The target was the Bacteroidota UPF0102 protein DC042_14270: MDERHELGQAGEQAAVDHLVSKGYVIIERNWRFGHKEIDIVARDRNDLVVVEVKSRNAPVLELPEQAVNRTKQRFLISAANAFVRYRRIPLEVRFDIIYVVYEKGQPRISHIRNAFYPIL

The starting binder was a nanobody (VHH): EVQLVESGGGVVQPGGSLRLSCAASGFTFSRFDMYWYRQAAGIERELIASIDPSGTTKYVDSVKGRFTISRDNSENTMYLQMNSLRAEDTGLYYCAALIRESPDDSELYWGQGTLVTVSS

Co-folded model of the target and the binder:
């Protein structure tokens, strides 16, 4: 019944652990402002990194569009803009996708940096 | 430094042809998947074609049979041959590379884009 919730919660923690192990500083998890949502906000050197986490039980090879469609990309860009304005953060914004693939209960990370680009 | 530079865009009448080029530098071109994206005004970039290191190609339905992606690993260059062009093909065309730096870390690099205008 709650397997997808547990998979998503475990996947988010695996993504956080990966980011910390790579030297990122976690700023927010599950940030919400009205209907705007961001899974993870982190700092990587001089970049503010907005991370979308996708959990899977089997190996999946996906391009960014398949994991984060154009509607979701627009949503995340809007949420990032709100976050930056609310917190008055002067950093460049980067959008990443982290896939968490479980094989025999063990998470394997596939982190794609700069996975999509805002419309400007 | 990874660089992707598109060229070959221009103005063409419906039914016409164009050949786009993407010159790549700063990485081992022959090892990585390469992609063409396009972006019409006011919408997000969309994947239209891909080619892997072995030369295997994939296309979205809207361009199948009209567009041909190819690569020349000796020249570090990817191409997009566009035939039977339509007004809806108008947009900015981007070259992209998914570069894996380690088993768990990848980055998607983007070119600056080259403009294709199909008008009568």

Residues are numbered sequentially along each chain, not by an antibody scheme. The site centred on a target strand, where His111 and Arg113 formed backbone hydrogen bonds with the binder's CDR3 loop. Nearby, binder Asp104 made a salt bridge with target Lys22, while framework Glu44 and Glu46 paired with Arg74 and Arg70 on a target helix. All structures and binding effects were predicted by a model, and experiments might show otherwise.

The first candidate, D105T, was predicted to strengthen binding and became the baseline. In CDR3, Asp105 had formed a salt bridge with target Arg113, whereas threonine packed against both His111 and Arg113. Binder Glu101 also lost its bridge to Arg113, suggesting that packing here was worth more than charge pairing.

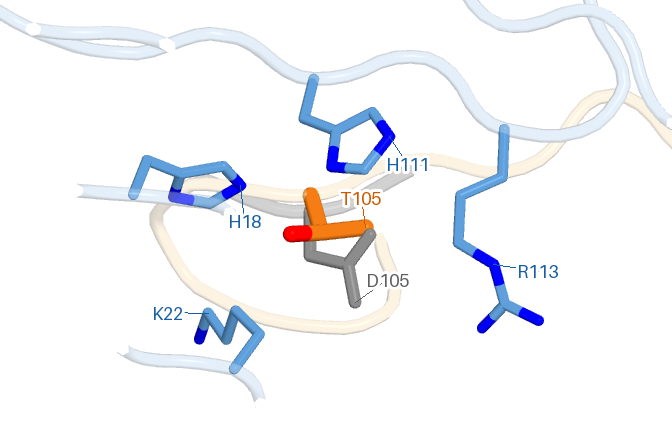
D105T is shown with the old side chain gray, the new one orange, and target His18, Lys22, His111 and Arg113 blue. Dashes in these pictures mark polar contacts in a single prediction; a bond that most other predictions lack is treated as absent in the text.

With E101L and E107H, computed binding went up, and both mutations were kept. Leu101 lay against target Arg113, where Glu101 had lacked a stable contact. His107 replaced a salt bridge to Arg113 with a hydrogen bond and extended its packing to target Asn114. Covering the arginine's long side chain may have outweighed the accompanying loss of binder Leu47's contacts with target Leu63 and Glu65.

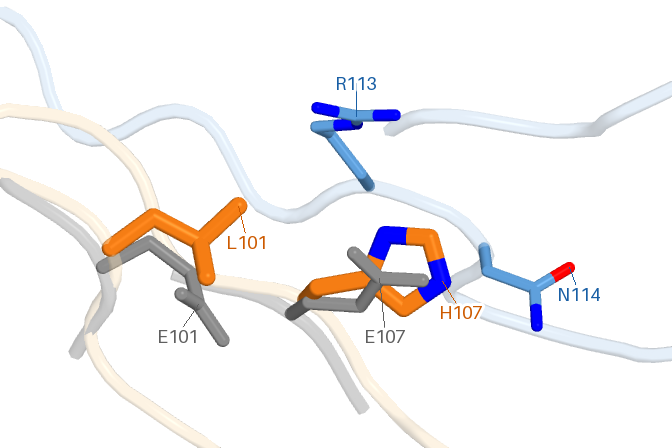
E101L and E107H are shown with target Arg113 and Asn114.

F32Y and Y35R, in CDR1, left predicted binding about the same, and the baseline stood. Neither residue at position 32 engaged the target. Arg35 formed a salt bridge with target Glu65, where the baseline's tyrosine had no lasting contact, but no net benefit followed.

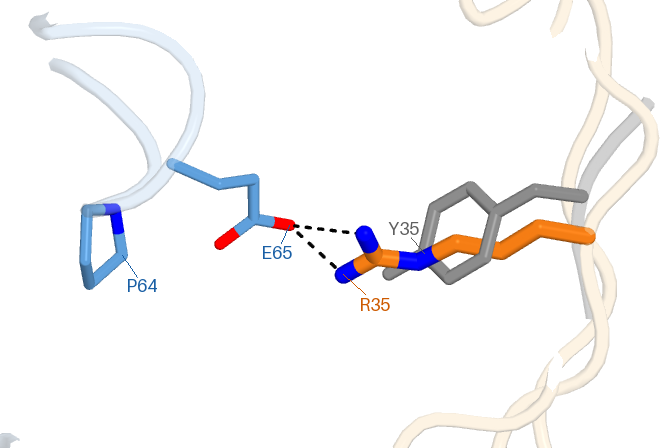
Y35R is shown with target Pro64 and Glu65.

S106I was expected to reduce affinity sharply and was dropped. Isoleucine kept serine's backbone hydrogen bonds to target His111 and Arg113, and binder Glu44 gained a salt bridge with target Arg70. These contacts did not explain the loss.

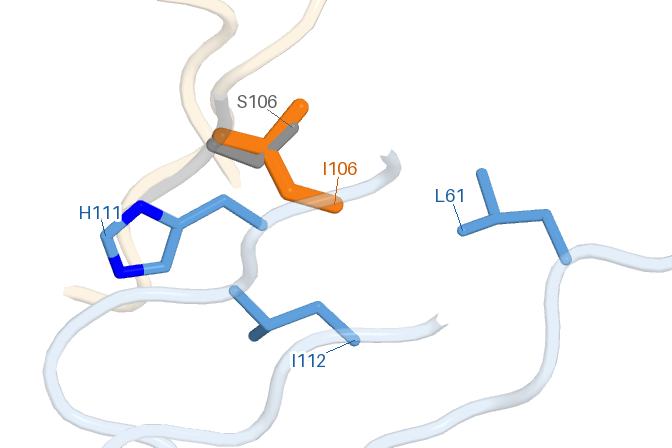
S106I is shown with target Leu61, His111 and Ile112.

The candidate carrying S106Q and L108H was predicted to bind worse and was set aside. Gln106 added packing against target Ile112, while His108 rested on target Asn114 instead of leucine's partner, Ala115. The backbone bonds survived, so the cost may have come from placing larger or more polar side chains by this nonpolar patch.

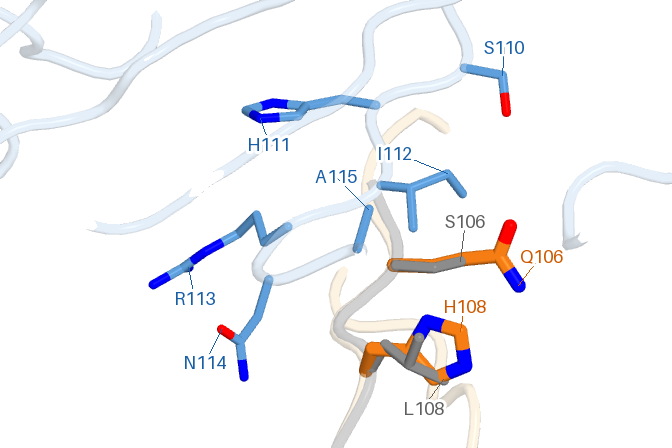
S106Q and L108H are shown along target residues Ser110 to Ala115.

Together, S102D, T105D, H107E and L108I were predicted to weaken binding greatly and were discarded. The binder could not be placed reliably, leaving its contacts unknown. Two mutations restored the earlier acidic residues beside target Arg113, possibly undoing the packing gained there.

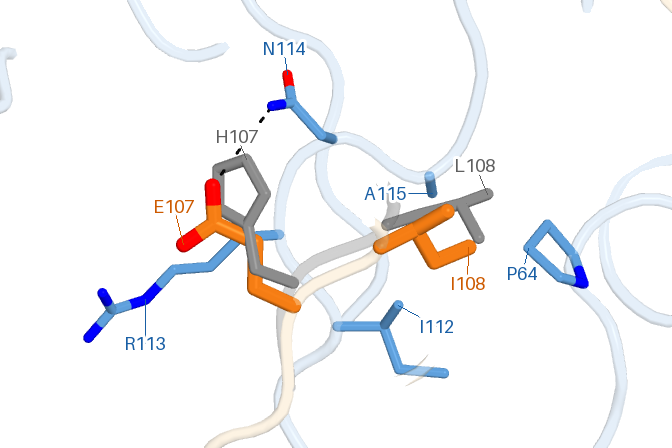
H107E and L108I are shown with target Ile112, Arg113, Asn114 and Ala115.

With L98R and D104Y, computed binding went down steeply, and neither was kept. Arg98 in CDR3 packed against target Ile112, which leucine had only grazed. Tyr104 retained the backbone bond to target His111 but lost aspartate's salt bridge to Lys22 and its packing against His18 and Ile109. That loss was a plausible cause, although the mutations were not separated.

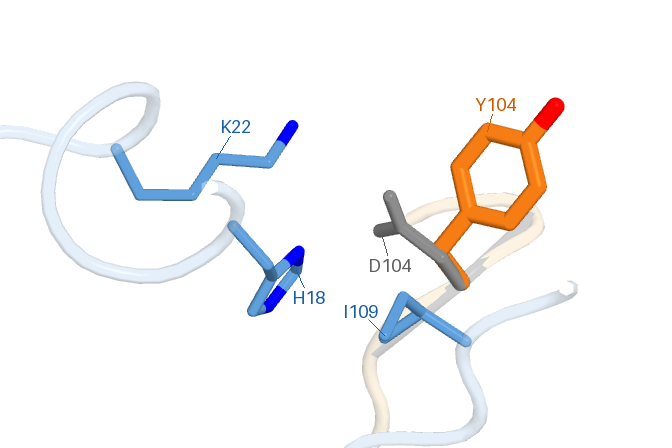
D104Y is shown with target His18, Lys22 and Ile109.

Y35P and L98N were expected to reduce affinity and were not adopted. Position 35 still lacked a stable contact, and Asn98, like leucine, only brushed target Ile112. The contacts offered no explanation, though the mutations might have disturbed the nanobody's own fold.

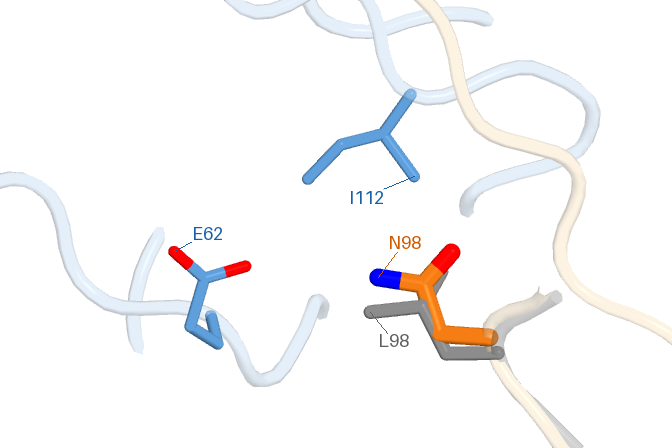
L98N is shown with target Glu62 and Ile112.

Y35R, I99V, S106I and L108I were expected to enhance affinity, and all four entered the baseline. Arg35 gained the salt bridge to target Glu65, while position 99 remained without a steady partner. Both new isoleucines kept the backbone bonds and packed against target Ile112, with position 108 giving up Ala115. Since S106I alone had been strongly unfavorable, its effect appeared to depend on the accompanying mutations. The isoleucines may have formed a joint hydrophobic contact, but no single mutation could be credited.

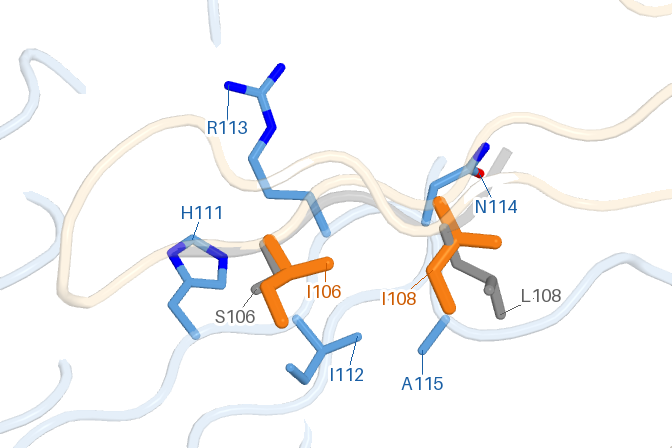
S106I and L108I are shown along target residues His111 to Ala115.

H107K and I108H were predicted to weaken binding markedly and were rejected. Lys107 lost histidine's hydrogen bond to target Arg113 and brought a positive charge close to it, probably causing repulsion. His108 still touched target Ile112 and added packing and a hydrogen bond to Ala115, which evidently did not rescue the pair.

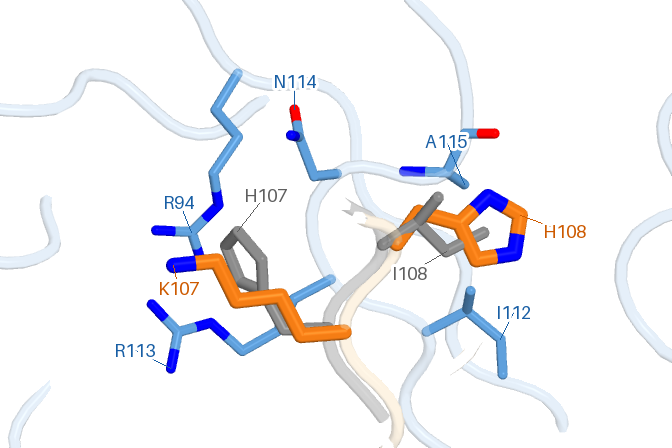
H107K and I108H are shown with target Arg94 and Ile112 to Ala115.

The candidate with R35Y, K58F, T105R and I106S was predicted to bind far worse and was dropped. No dependable pose emerged. Lys58 in CDR2 had lacked a stable contact, but the other mutations removed side chains that met target Glu65, His111, Ile112 and Arg113. Arg105 might also have been repelled by target Arg113.

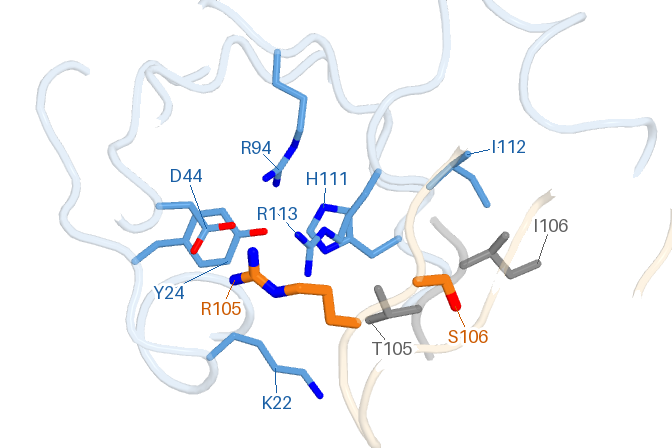
T105R and I106S are overlaid on the baseline pose near target His111, Ile112 and Arg113.

D104Y and I106W sent computed binding far down, so the baseline stayed. The modelled complex was too uncertain to assign contacts. Tyrosine could not supply aspartate's charge for target Lys22, and tryptophan may have been too bulky beside target Ile112.

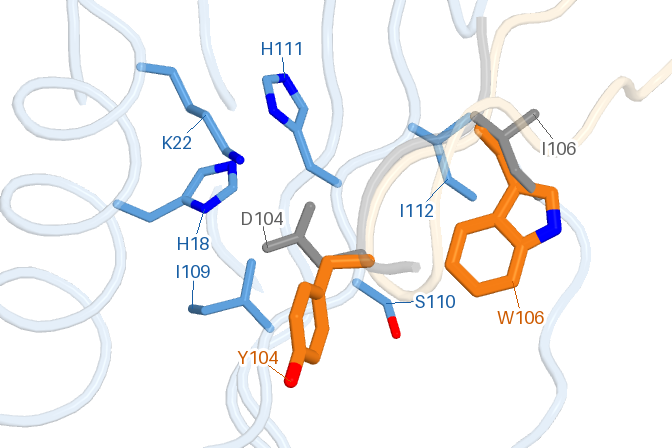
D104Y and I106W are shown with target His18, Lys22, Ile109 and Ile112.

S102D left expected affinity essentially unchanged and was not carried forward. Ser102 in CDR3 had made only glancing contact with target Lys22, whereas aspartate formed a salt bridge. That lysine already paired with binder Asp104, perhaps leaving little for a second acid to add.

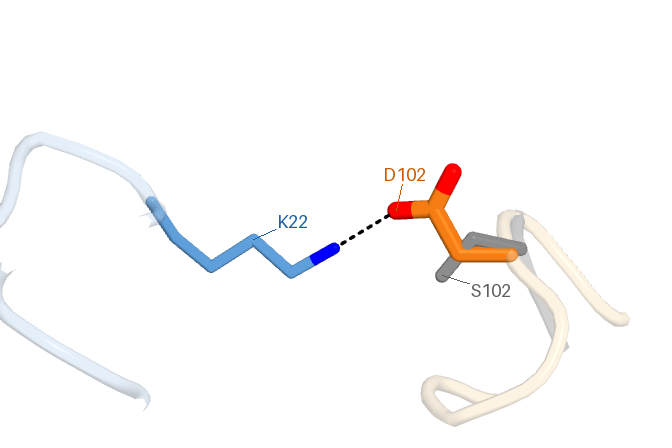
S102D is shown with target Lys22.

L101D and I106Y were expected to reduce affinity substantially and were discarded. The binder's position was unresolved. Leu101 had covered target Arg113 and Ile106 had met target Ile112, so a short acid and a large aromatic ring may have been poor replacements for this aliphatic packing.

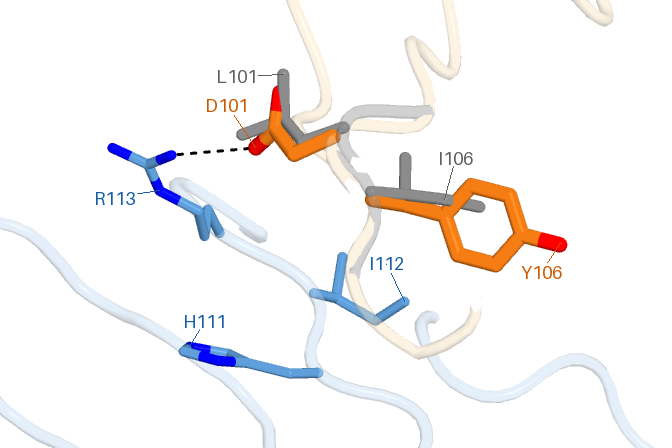
L101D and I106Y are shown with target His111, Ile112 and Arg113.

With R35W, D104N, T105Q and I108W, computed binding went down heavily, and the baseline was retained. No trustworthy placement was found. The candidate lacked the charges that had paired with target Glu65 and Lys22, and its larger residues at 105 and 108 might have crowded the target strand.

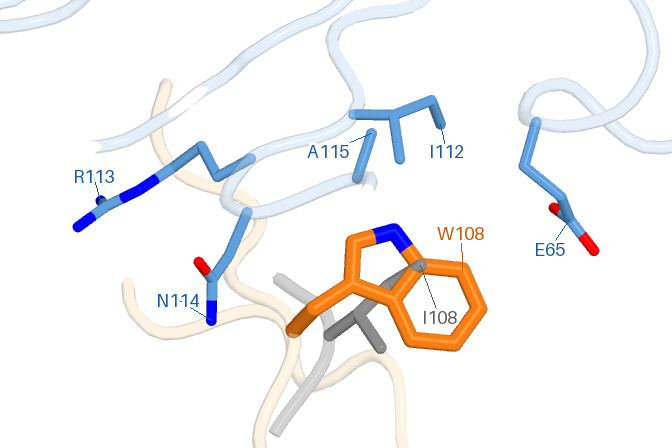
I108W is overlaid on the baseline pose near target Glu65 and Ile112 to Ala115.

R35H, S102K, D104S and I106L were predicted to weaken binding severely and were not kept. New contacts could not be established. The binder's salt-bridge partners for target Glu65 and Lys22 were again removed, and Lys102 may have faced that lysine with a like charge.

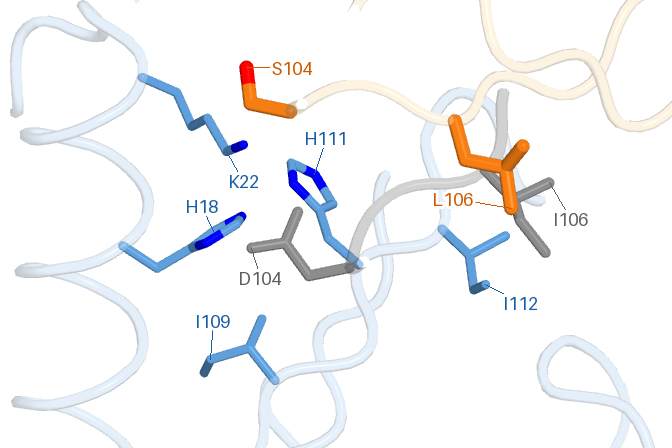
D104S and I106L are overlaid on the baseline pose near target His18, Lys22, Ile109 and Ile112.

The candidate combining R35Y, S54R, L101E and H107W was predicted to bind much worse and was rejected. Its pose was also uncertain. Ser54 in CDR2 had made no stable contact, so likelier causes were the lost partner for target Glu65 and the replacement of two residues covering target Arg113.

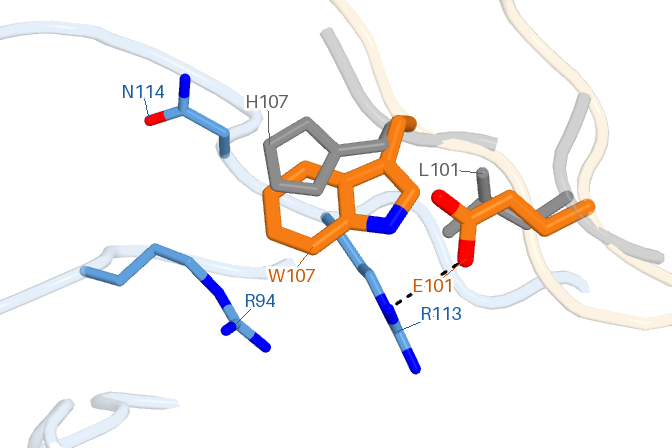
L101E and H107W are overlaid on the baseline pose near target Arg94, Arg113 and Asn114.

The best design carried Y35R, I99V, E101L, D105T, S106I, E107H and L108I: EVQLVESGGGVVQPGGSLRLSCAASGFTFSRFDMRWYRQAAGIERELIASIDPSGTTKYVDSVKGRFTISRDNSENTMYLQMNSLRAEDTGLYYCAALVRLSPDTIHIYWGQGTLVTVSS

It was predicted to bind far better than the starting nanobody, with moderate confidence in the modelled interface.

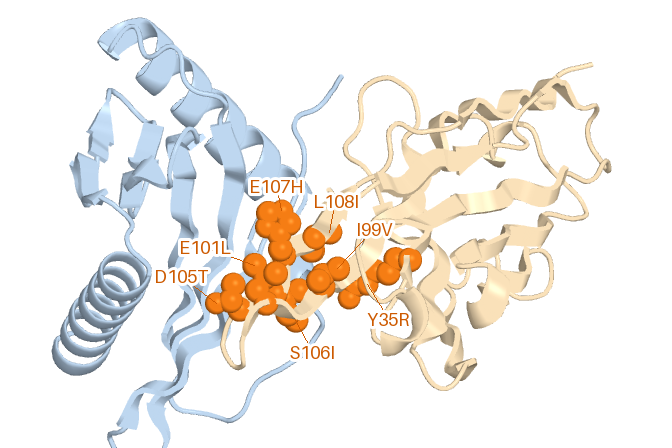
The final complex is shown with the target pale blue, the binder pale orange and the mutated side chains as orange spheres.

Overall, the predictions favored a CDR3 that paired with the target strand through the backbone of positions 104, 106 and 108. Target Arg113 was better served by packing and hydrogen bonding from binder Leu101, Thr105 and His107 than by a cluster of acids. Binder Asp104 suited target Lys22, and every candidate replacing it fared far worse, although always alongside other mutations. Isoleucines at 106 and 108 suited target Ile112 when introduced with Val99 and with Arg35, which bridged to target Glu65. The framework completed the interface: Glu44 and Glu46 paired with target Arg74 and Arg70, Arg45 packed against target Tyr117, and Tyr37 and Trp110 hydrogen-bonded to target Glu65 and Asn114, respectively.

The predictions disfavored Ile106 on its own and, on the evidence of combined mutations, positive charges near target Arg113 or Lys22 and aromatic residues, including histidine, at 106 or 108. An extra salt bridge was not by itself enough to raise computed binding.